# Design review: a nanobody against bacterial thioredoxin

Target, bacterial thioredoxin: MKIVNSTEFKNEIESGIVLVDFFATWCGPCKMLAPVLEGLSSEMEGKAKIIKVDIDQSPDLADQFQISSVPTMIVFKDGQKADMLVGFLPKERIQESILKLI

Starting nanobody, numbered sequentially along the chain: EVQLVESGGGLVQAGESLRLSCAASGSISSFSWVGWYRQPPGKQREGVAAIFIKGSTGYAESVKGRFAISKANAKNTVYLQMNSLRPEDTAVYYCKVTRSGKSYWGQGTQVTVSS

Co-folded model of the target and the binder:
Amino acid sequence: MKIVNSTEFKNEIESGIVLVDFFATWCGPCKMLAPVLEGLSSEMEGKAKIIKVDIDQSPDLADQFQISSVPTMIVFKDGQKADMLVGFLPKERIQESILKLI
Amino acid sequence: EVQLVESGGGLVQAGESLRLSCAASGSISSFSWVGWYRQPPGKQREGVAAIFIKGSTGYAESVKGRFAISKANAKNTVYLQMNSLRPEDTAVYYCKVTRSGKSYWGQGTQVTVSS
């Protein structure tokens, strides 16, 4: 999965369904979530895109979306925030958030 | 601009403890998160521990259970308590604060753990 910075972010989320995983390298639950999202990304190919933002590399994005804990996922549809998922969640709960936007 | 001064580093034996301090020039109650990062010899800087404005903390797996991050808002200071130190913890330790989408770094303090 691609880690995007502030210069790439707008273009990455502007169309379609995009799930953004805000994470940090000092975050144990974020490491547990990564393989879950990798598997979901493969299953959702052609339907939704999954990208990551490292809050240490892109603190401006974390500020813009008021990230106050990690992991935090935001689902966008055509550039608009459609859902927010805080903390570790199993694949089925994350998938449900994406599927309701199709 | 935020100015940060780390202190408390030094040379210690394996198994001993150190407490690092990071004094900030601004109110730390307004920072989105504050963290400790370290650069081991010949390696890239890595995240160690962080604390968010509302008190949520995170730790790298290599230090979880041995290190504790805390803050004293009245003193504008962030602490890293490092217990059960190992030679692998040898690094320059940096304090970083993040406010309004920008990060500010301290100059670093050396921690050396001998066997």
């Amino acid at each position: 999965m691609k880690i995007v910075n502030s210069t790439e972010f707008k273009n990455e989320i502007e169309s379609g369904i995009v799930l953004v995983d805000f994470f940090a390298t000092w975050c144990g639950p974020c490491k547990m979530l990564a393989p879950v999202l990798e598997g979901l990304s493969s299953e959702m190919e052609g339907k939704a895109k999954i990208i990551k933002v490292d809050i240490d590399q892109s603190p401006d994005l974390a500020d813009q979306f008021q990230i106050s804990s990690v992991p935090t996922m935001i689902v966008f549809k055509d550039g608009q925030k459609a859902d927010m998922l805080v903390g570790f969640l199993p694949k089925e709960r994350i998938q449900e958030s994406i599927l309701k936007l199709i | 601009e935020v100015q940060l001064v780390e202190s408390g580093g030094g040379l210690v034996q394996a198994g001993e403890s150190l407490r690092l301090s990071c004094a900030a020039s601004g109110s730390i109650s307004s920072f989105s998160w504050v963290g400790w990062y370290r650069q081991p010899p010949g390696k890239q800087r890595e995240g160690v521990a962080a604390i968010f404005i509302k008190g949520s903390t995170g730790y790298a797996e290599s230090v979880k259970g041995r290190f504790a991050i805390s803050k004293a808002n009245a003193k504008n200071t962030v602490y890293l308590q490092m217990n059960s130190l190992r030679p692998e913890d040898t690094a320059v330790y940096y304090c970083k604060v993040t406010r309004s989408g920008k990060s500010y770094w301290g100059q670093g303090t050396q921690v050396t753990v001998s066997s």

All structures here are computed rather than measured, as is every verdict on whether a mutation strengthens, weakens or maintains binding.

## Round 1: S100→G

S100, in the binder's CDR3, only grazes target D63. Replacing it with glycine is predicted to be tolerated. G100 keeps the same faint contact, which suggests that the serine hydroxyl contributes little. With nothing gained, the starting sequence remains the working design.

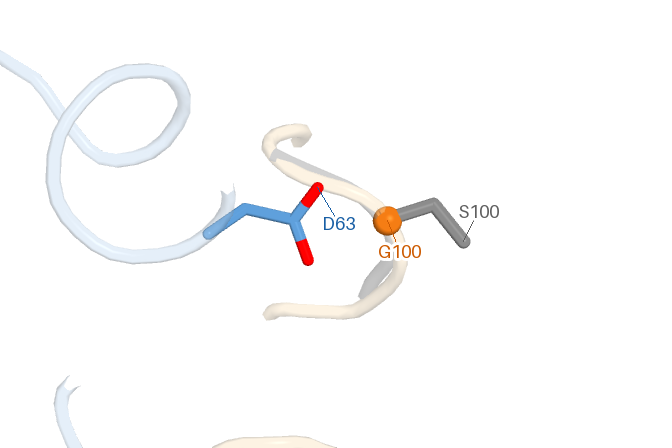
S100→G beside target D63, with the old side chain in gray, the new one in orange and target residues in blue. Dashes in these pictures mark polar contacts in a single prediction; a bond that most other predictions lack is treated as absent in the text.

## Round 2: S32→G

S32, in CDR1, also makes marginal contact with target D63. With glycine here the modelled interface deteriorates, so serine stays. G32 has no consistent contact with the target. The loss of a weak polar interaction may matter, or glycine may make the loop too flexible.

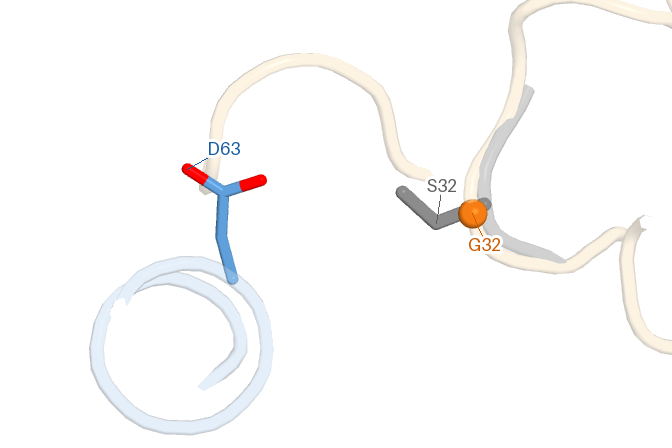
S32→G beside target D63.

## Round 3: K96→I

K96, in CDR3, forms a salt bridge with target D56. Isoleucine is predicted to be severely damaging and is rejected. The variant cannot be placed reliably on the target. A short hydrocarbon side chain cannot pair with a carboxylate, so the mutation probably removes an anchor of the complex.

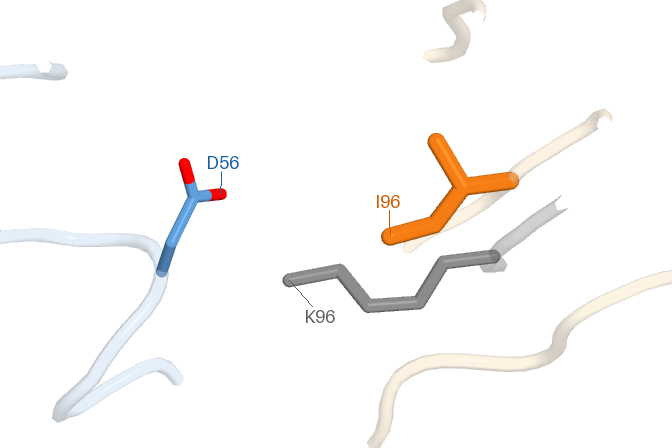
K96→I beside target D56.

## Round 4: S100→K

This mutation puts a positive charge where binder S100 brushes the acidic target residue D63. The variant ranks level with the working design and is not adopted. K100 remains at the fringe of D63 and forms no salt bridge. Bringing opposite charges near each other is apparently not enough here.

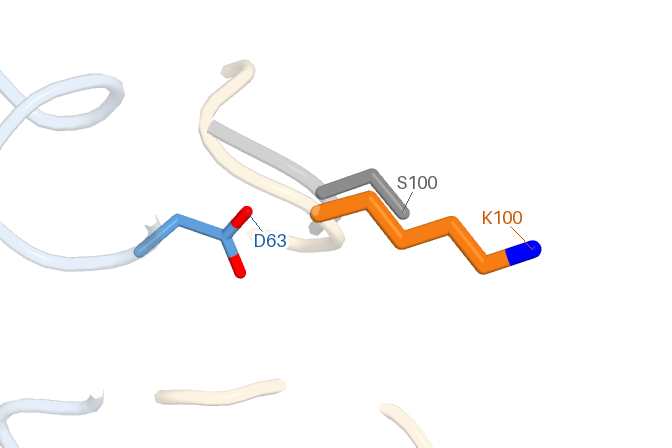
S100→K beside target D63.

## Round 5: F52→M and S100→I

F52, in CDR2, rests against target W26, I55, S68, S69 and V70, while binder S100 just reaches D63. The double mutant is expected to be a much weaker binder and is discarded.

No dependable binding geometry emerges. Position 100 has already accepted two very different residues, so suspicion falls on F52→M, where a flexible chain replaces a broad, rigid ring. Neither mutation is tested alone, however.

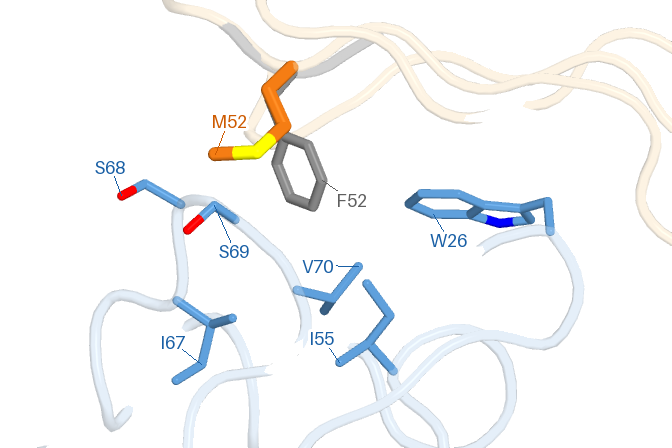
F52→M, with the variant laid onto the earlier design's pose, among target W26, I55, I67, S68, S69 and V70.

## Round 6: Y59→E

Binder Y59, in CDR2, shares a backbone-to-backbone hydrogen bond with target W26. Glutamate leaves the modelled interface about as good as before, and tyrosine is retained. E59 makes the same bond, as is reasonable for an interaction that uses no side-chain atoms.

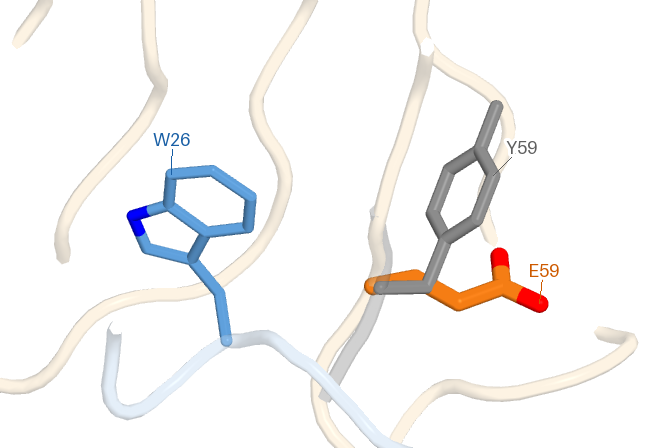
Y59→E beside target W26.

## Round 7: K96→R

Arginine preserves the positive charge that binder K96 uses to pair with target D56. The mutation is predicted to destabilize the complex, so lysine stays.

R96 keeps the salt bridge, lies against D56 and hydrogen-bonds to its backbone. Elsewhere, binder W33 loses its hydrogen bond to D56, and framework residue Y37 loses its packing against target W26. The larger guanidinium group seems to gain its own contacts at the expense of its neighbours.

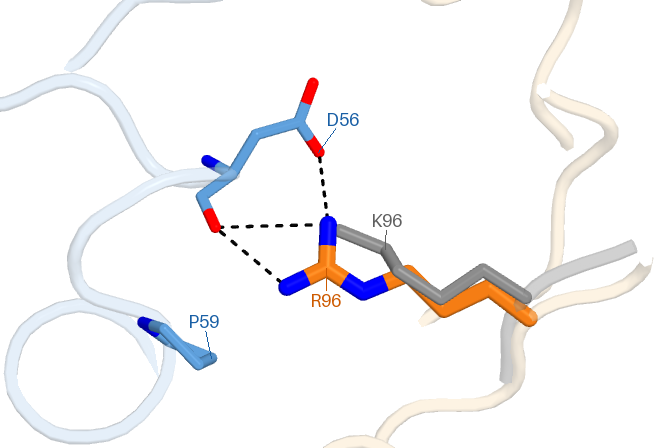
K96→R with target D56 and P59.

## Round 8: T98→V and R99→H

In CDR3, T98 lightly touches target P59, while R99 has no lasting contact with the target. The modelled interface improves, and both mutations enter the working design.

V98 now packs against P59, whereas H99 still has no steady partner. Swapping a hydroxyl for a methyl plausibly suits the nonpolar proline ring, although the two mutations' effects cannot be separated. The gain comes despite the loss of binder W33's bond to target D56 and binder Y37's packing on target W26, so those losses alone are unlikely to explain round 7.

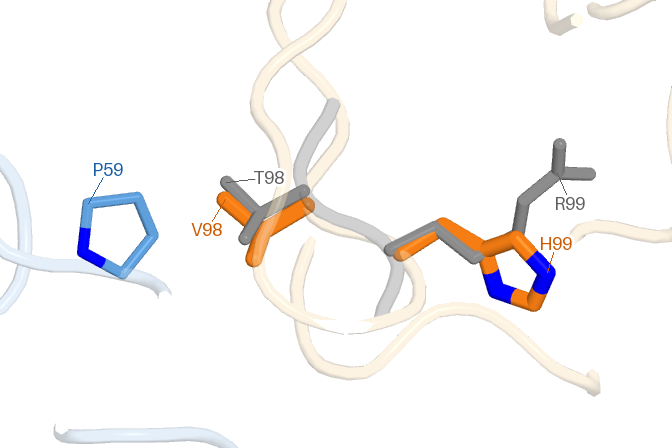
T98→V and R99→H with target P59.

## Round 9: W33→I

In the working design, W33 of CDR1 leans on target I55. The isoleucine variant ranks lower and is dropped.

I33 hardly reaches I55, and binder F52 and Y59 lose their packing and backbone bond, respectively, with target W26. Meanwhile, binder S32 gains a hydrogen bond to target D63, and binder K54 and S56 engage target S68. Isoleucine's β-branched shape may fit this position poorly, but the mixed contact changes do not establish a cause.

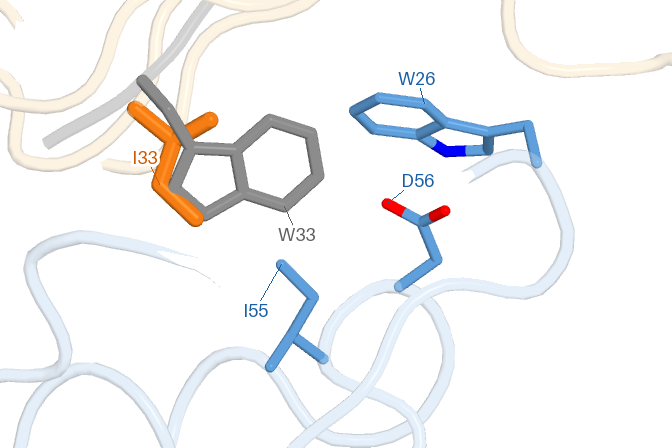
W33→I with target W26, I55 and D56.

## Round 10: G101→L

G101, in CDR3, makes a main-chain hydrogen bond to the backbone of target D60. With leucine the modelled interface deteriorates sharply, and glycine is kept.

L101 lies against target D60, D63 and Q64, and its backbone bonds to D63 in place of D60. Binder S32, K54 and S56 gain the same contacts as in round 9, and binder Y59 again loses its bond to W26. Glycine probably allows a close approach to the target helix, or a loop conformation, that extra packing cannot replace.

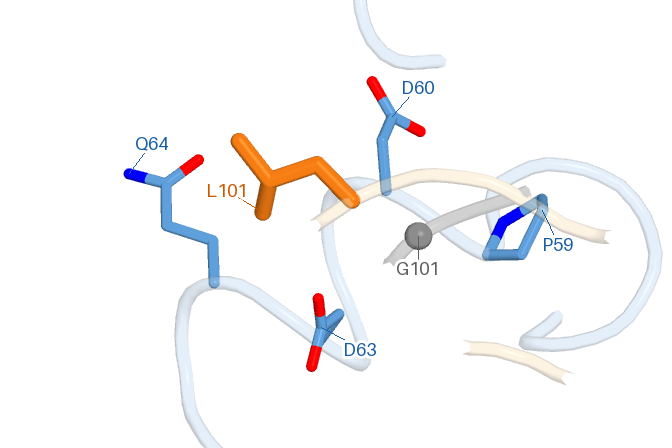
G101→L with target P59, D60, D63 and Q64.

## Round 11: W33→R

Binder W33, still resting on target I55, is replaced by a long, positively charged side chain. The mutation is predicted to stabilize the complex and is carried forward.

R33 packs against I55, hydrogen-bonds to its backbone and forms a salt bridge with target D56. Binder S32 and the G101 backbone gain bonds to target D63, and binder K54 meets target S68. Target W26 loses its packing with F52 and its backbone bond with Y59. Arginine is chemically suited to this acidic patch, but the benefit could also come from the wider rearrangement that follows removal of the bulky indole.

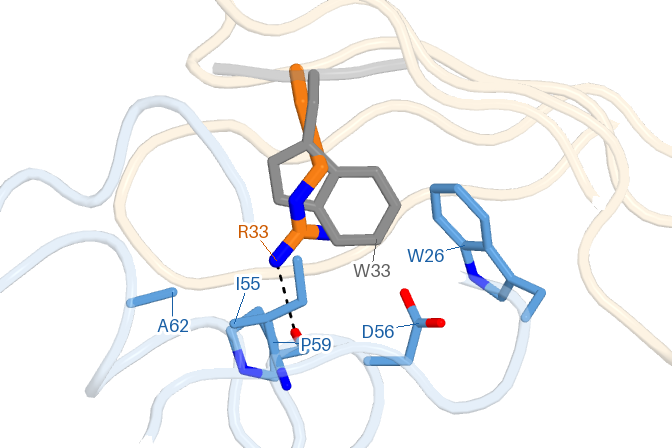
W33→R with target W26, I55, D56, P59 and A62.

## Round 12: G58→V

G58, in CDR2, makes only glancing contact with target W26. The valine variant is expected to be a stronger binder and becomes the working design.

V58 nestles against target W26, C27 and V70. Binder Y37 also regains its packing on W26, and binder F52 reaches target I67. Valine likely fills a hydrophobic space that glycine leaves empty.

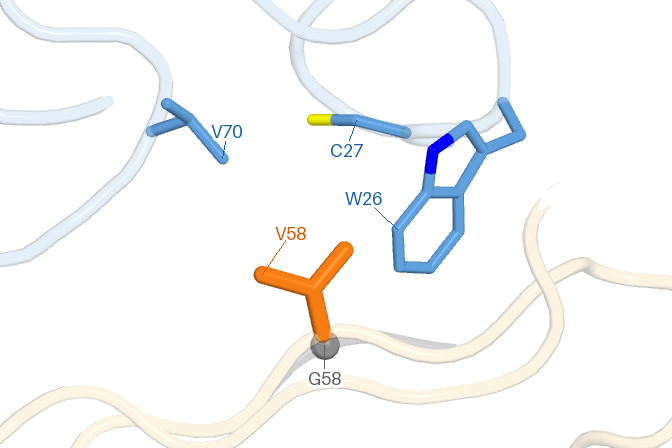
G58→V with target W26, C27 and V70.

## Round 13: S56→T and V58→L

Binder S56, in CDR2, skims target S68 and S69, while V58 covers target W26, C27 and V70. The pair of mutations is predicted to be tolerated, without an advantage, and neither is kept.

T56 packs against S69 and L58 meets the same residues as valine, but binder F52 loses its packing on target I67. The hydrophobic patch appears to accept either aliphatic residue, though opposing effects of the two mutations could be cancelling.

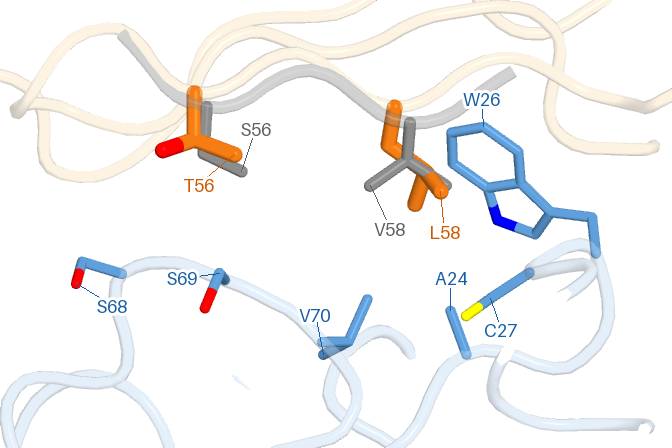
S56→T and V58→L with target A24, W26, C27, S68, S69 and V70.

## Round 14: S56→G

Glycine removes the side chain of binder S56, at the edge of target S68 and S69. The ranking is essentially unchanged, and serine remains. G56 has no persistent target contact, which suggests that this position bears little of the interface.

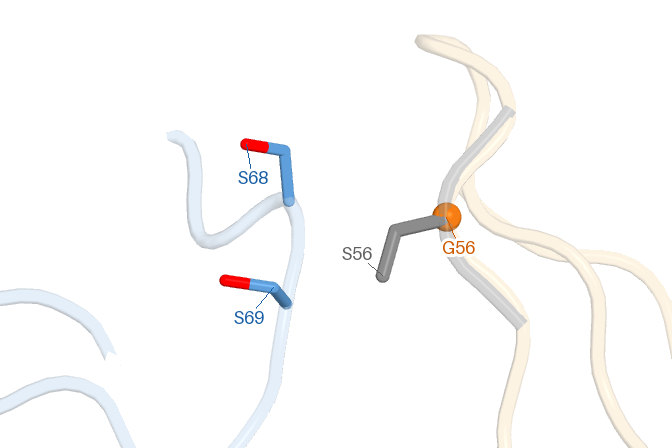
S56→G beside target S68 and S69.

## Round 15: R33→L

Binder R33 contacts target I55 through packing and a hydrogen bond, and pairs with target D56. The leucine variant is expected to bind about as well, so the working design keeps arginine.

L33 makes no steady contact with the target, so the contacts do not explain the tie. Arginine's salt bridge seems dispensable, at least with V58 present. One reading of all the variants here is that the position prefers to be free of both tryptophan's bulk and isoleucine's β-branch, but they are compared in different backgrounds.

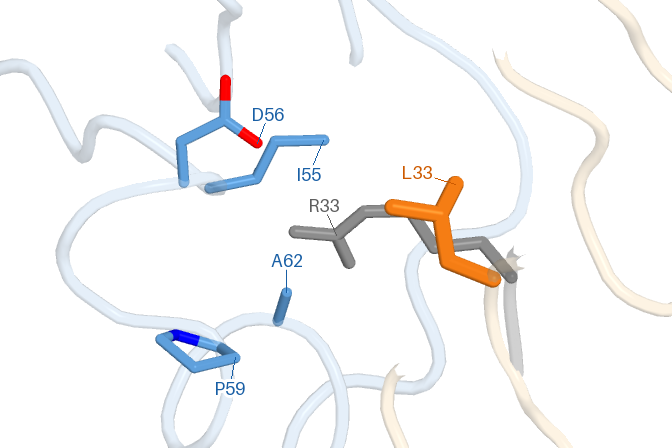
R33→L with target I55, D56, P59 and A62.

## Round 16: F52→T and S56→N

Binder F52 now spans target I55, I67, S68, S69 and V70, while binder S56 sits loosely by S68 and S69. Together the mutations are predicted to destabilize the complex greatly, and both are rejected.

The variant has no reliable placement on the target. Since position 56 has tolerated other changes, loss of the aromatic ring is the likelier cause: threonine is too small to cover the same surface. This agrees with round 5, although a contribution from N56 cannot be excluded.

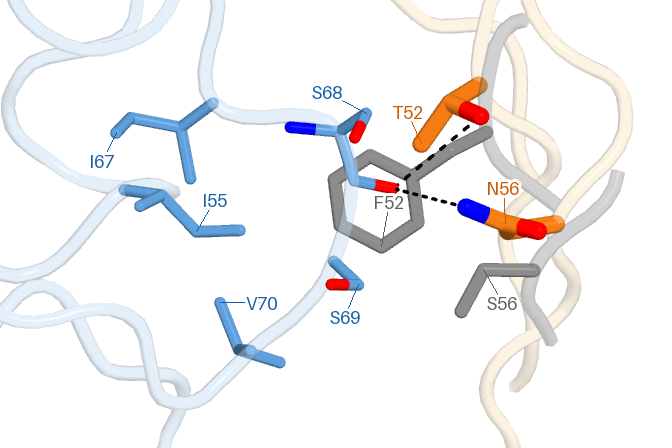
F52→T and S56→N with target I55, I67, S68, S69 and V70.

## Round 17: Y59→F

Binder Y59 by now has only slight contact with target W26, and phenylalanine removes its hydroxyl. The modelled interface holds steady, and the mutation is not adopted. F59 touches W26 just as lightly. As in round 6, the side chain seems to matter little.

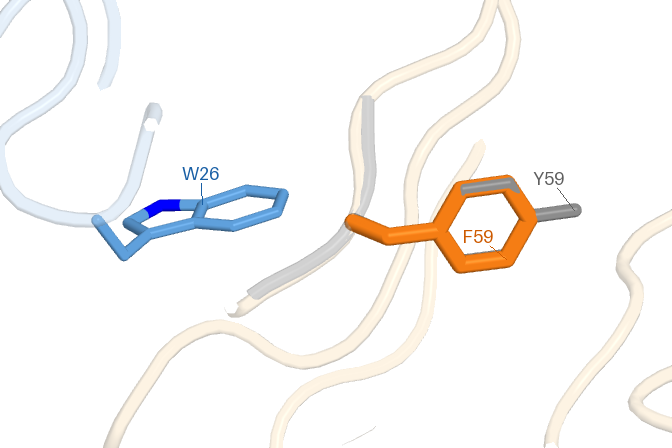
Y59→F beside target W26.

## The final design

The best design is the one reached in round 12. It carries W33→R, G58→V, T98→V and R99→H, ranks far higher than the starting nanobody, and has a confidently predicted interface.

Final sequence: EVQLVESGGGLVQAGESLRLSCAASGSISSFSRVGWYRQPPGKQREGVAAIFIKGSTVYAESVKGRFAISKANAKNTVYLQMNSLRPEDTAVYYCKVVHSGKSYWGQGTQVTVSS

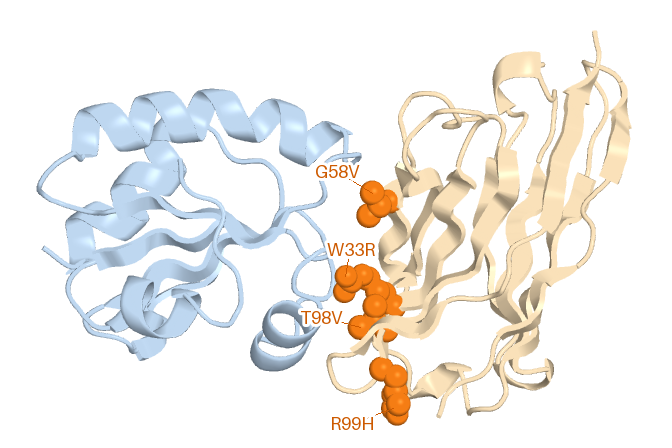
The whole final complex, with the target in pale blue, the binder in pale orange and the side chains that differ from the start as orange spheres.

## What this target wants from a binder

The predictions favor hydrophobic cover over target W26, C27, I55 and the loop from I67 to V70. They point to an aromatic ring at binder position 52 and an aliphatic residue such as valine at 58. Binder Y37 and A50 add packing on W26, and binder K54 rests on S68.

At target D56, they favor lysine at binder position 96, accompanied by a hydrogen bond from Y37. Along the target helix bearing P59, D60 and D63, they favor a small polar serine at binder position 32 and glycine at 101, whose backbone bonds to both aspartates. Valine at 98 suits P59, though its benefit is seen only together with H99. At binder position 33, arginine ranks above tryptophan, and leucine does about as well as arginine in the final background.

The predictions argue against replacing binder K96, even with arginine, and against leucine at 101, glycine at 32 or isoleucine at 33. Both double mutants lacking F52 fare very poorly, so that ring is best preserved. Binder positions 56, 59 and 100 accept several substitutions without a predicted gain. Added contacts alone are a poor guide on this surface, since both R96 and L101 make more of them and still rank lower.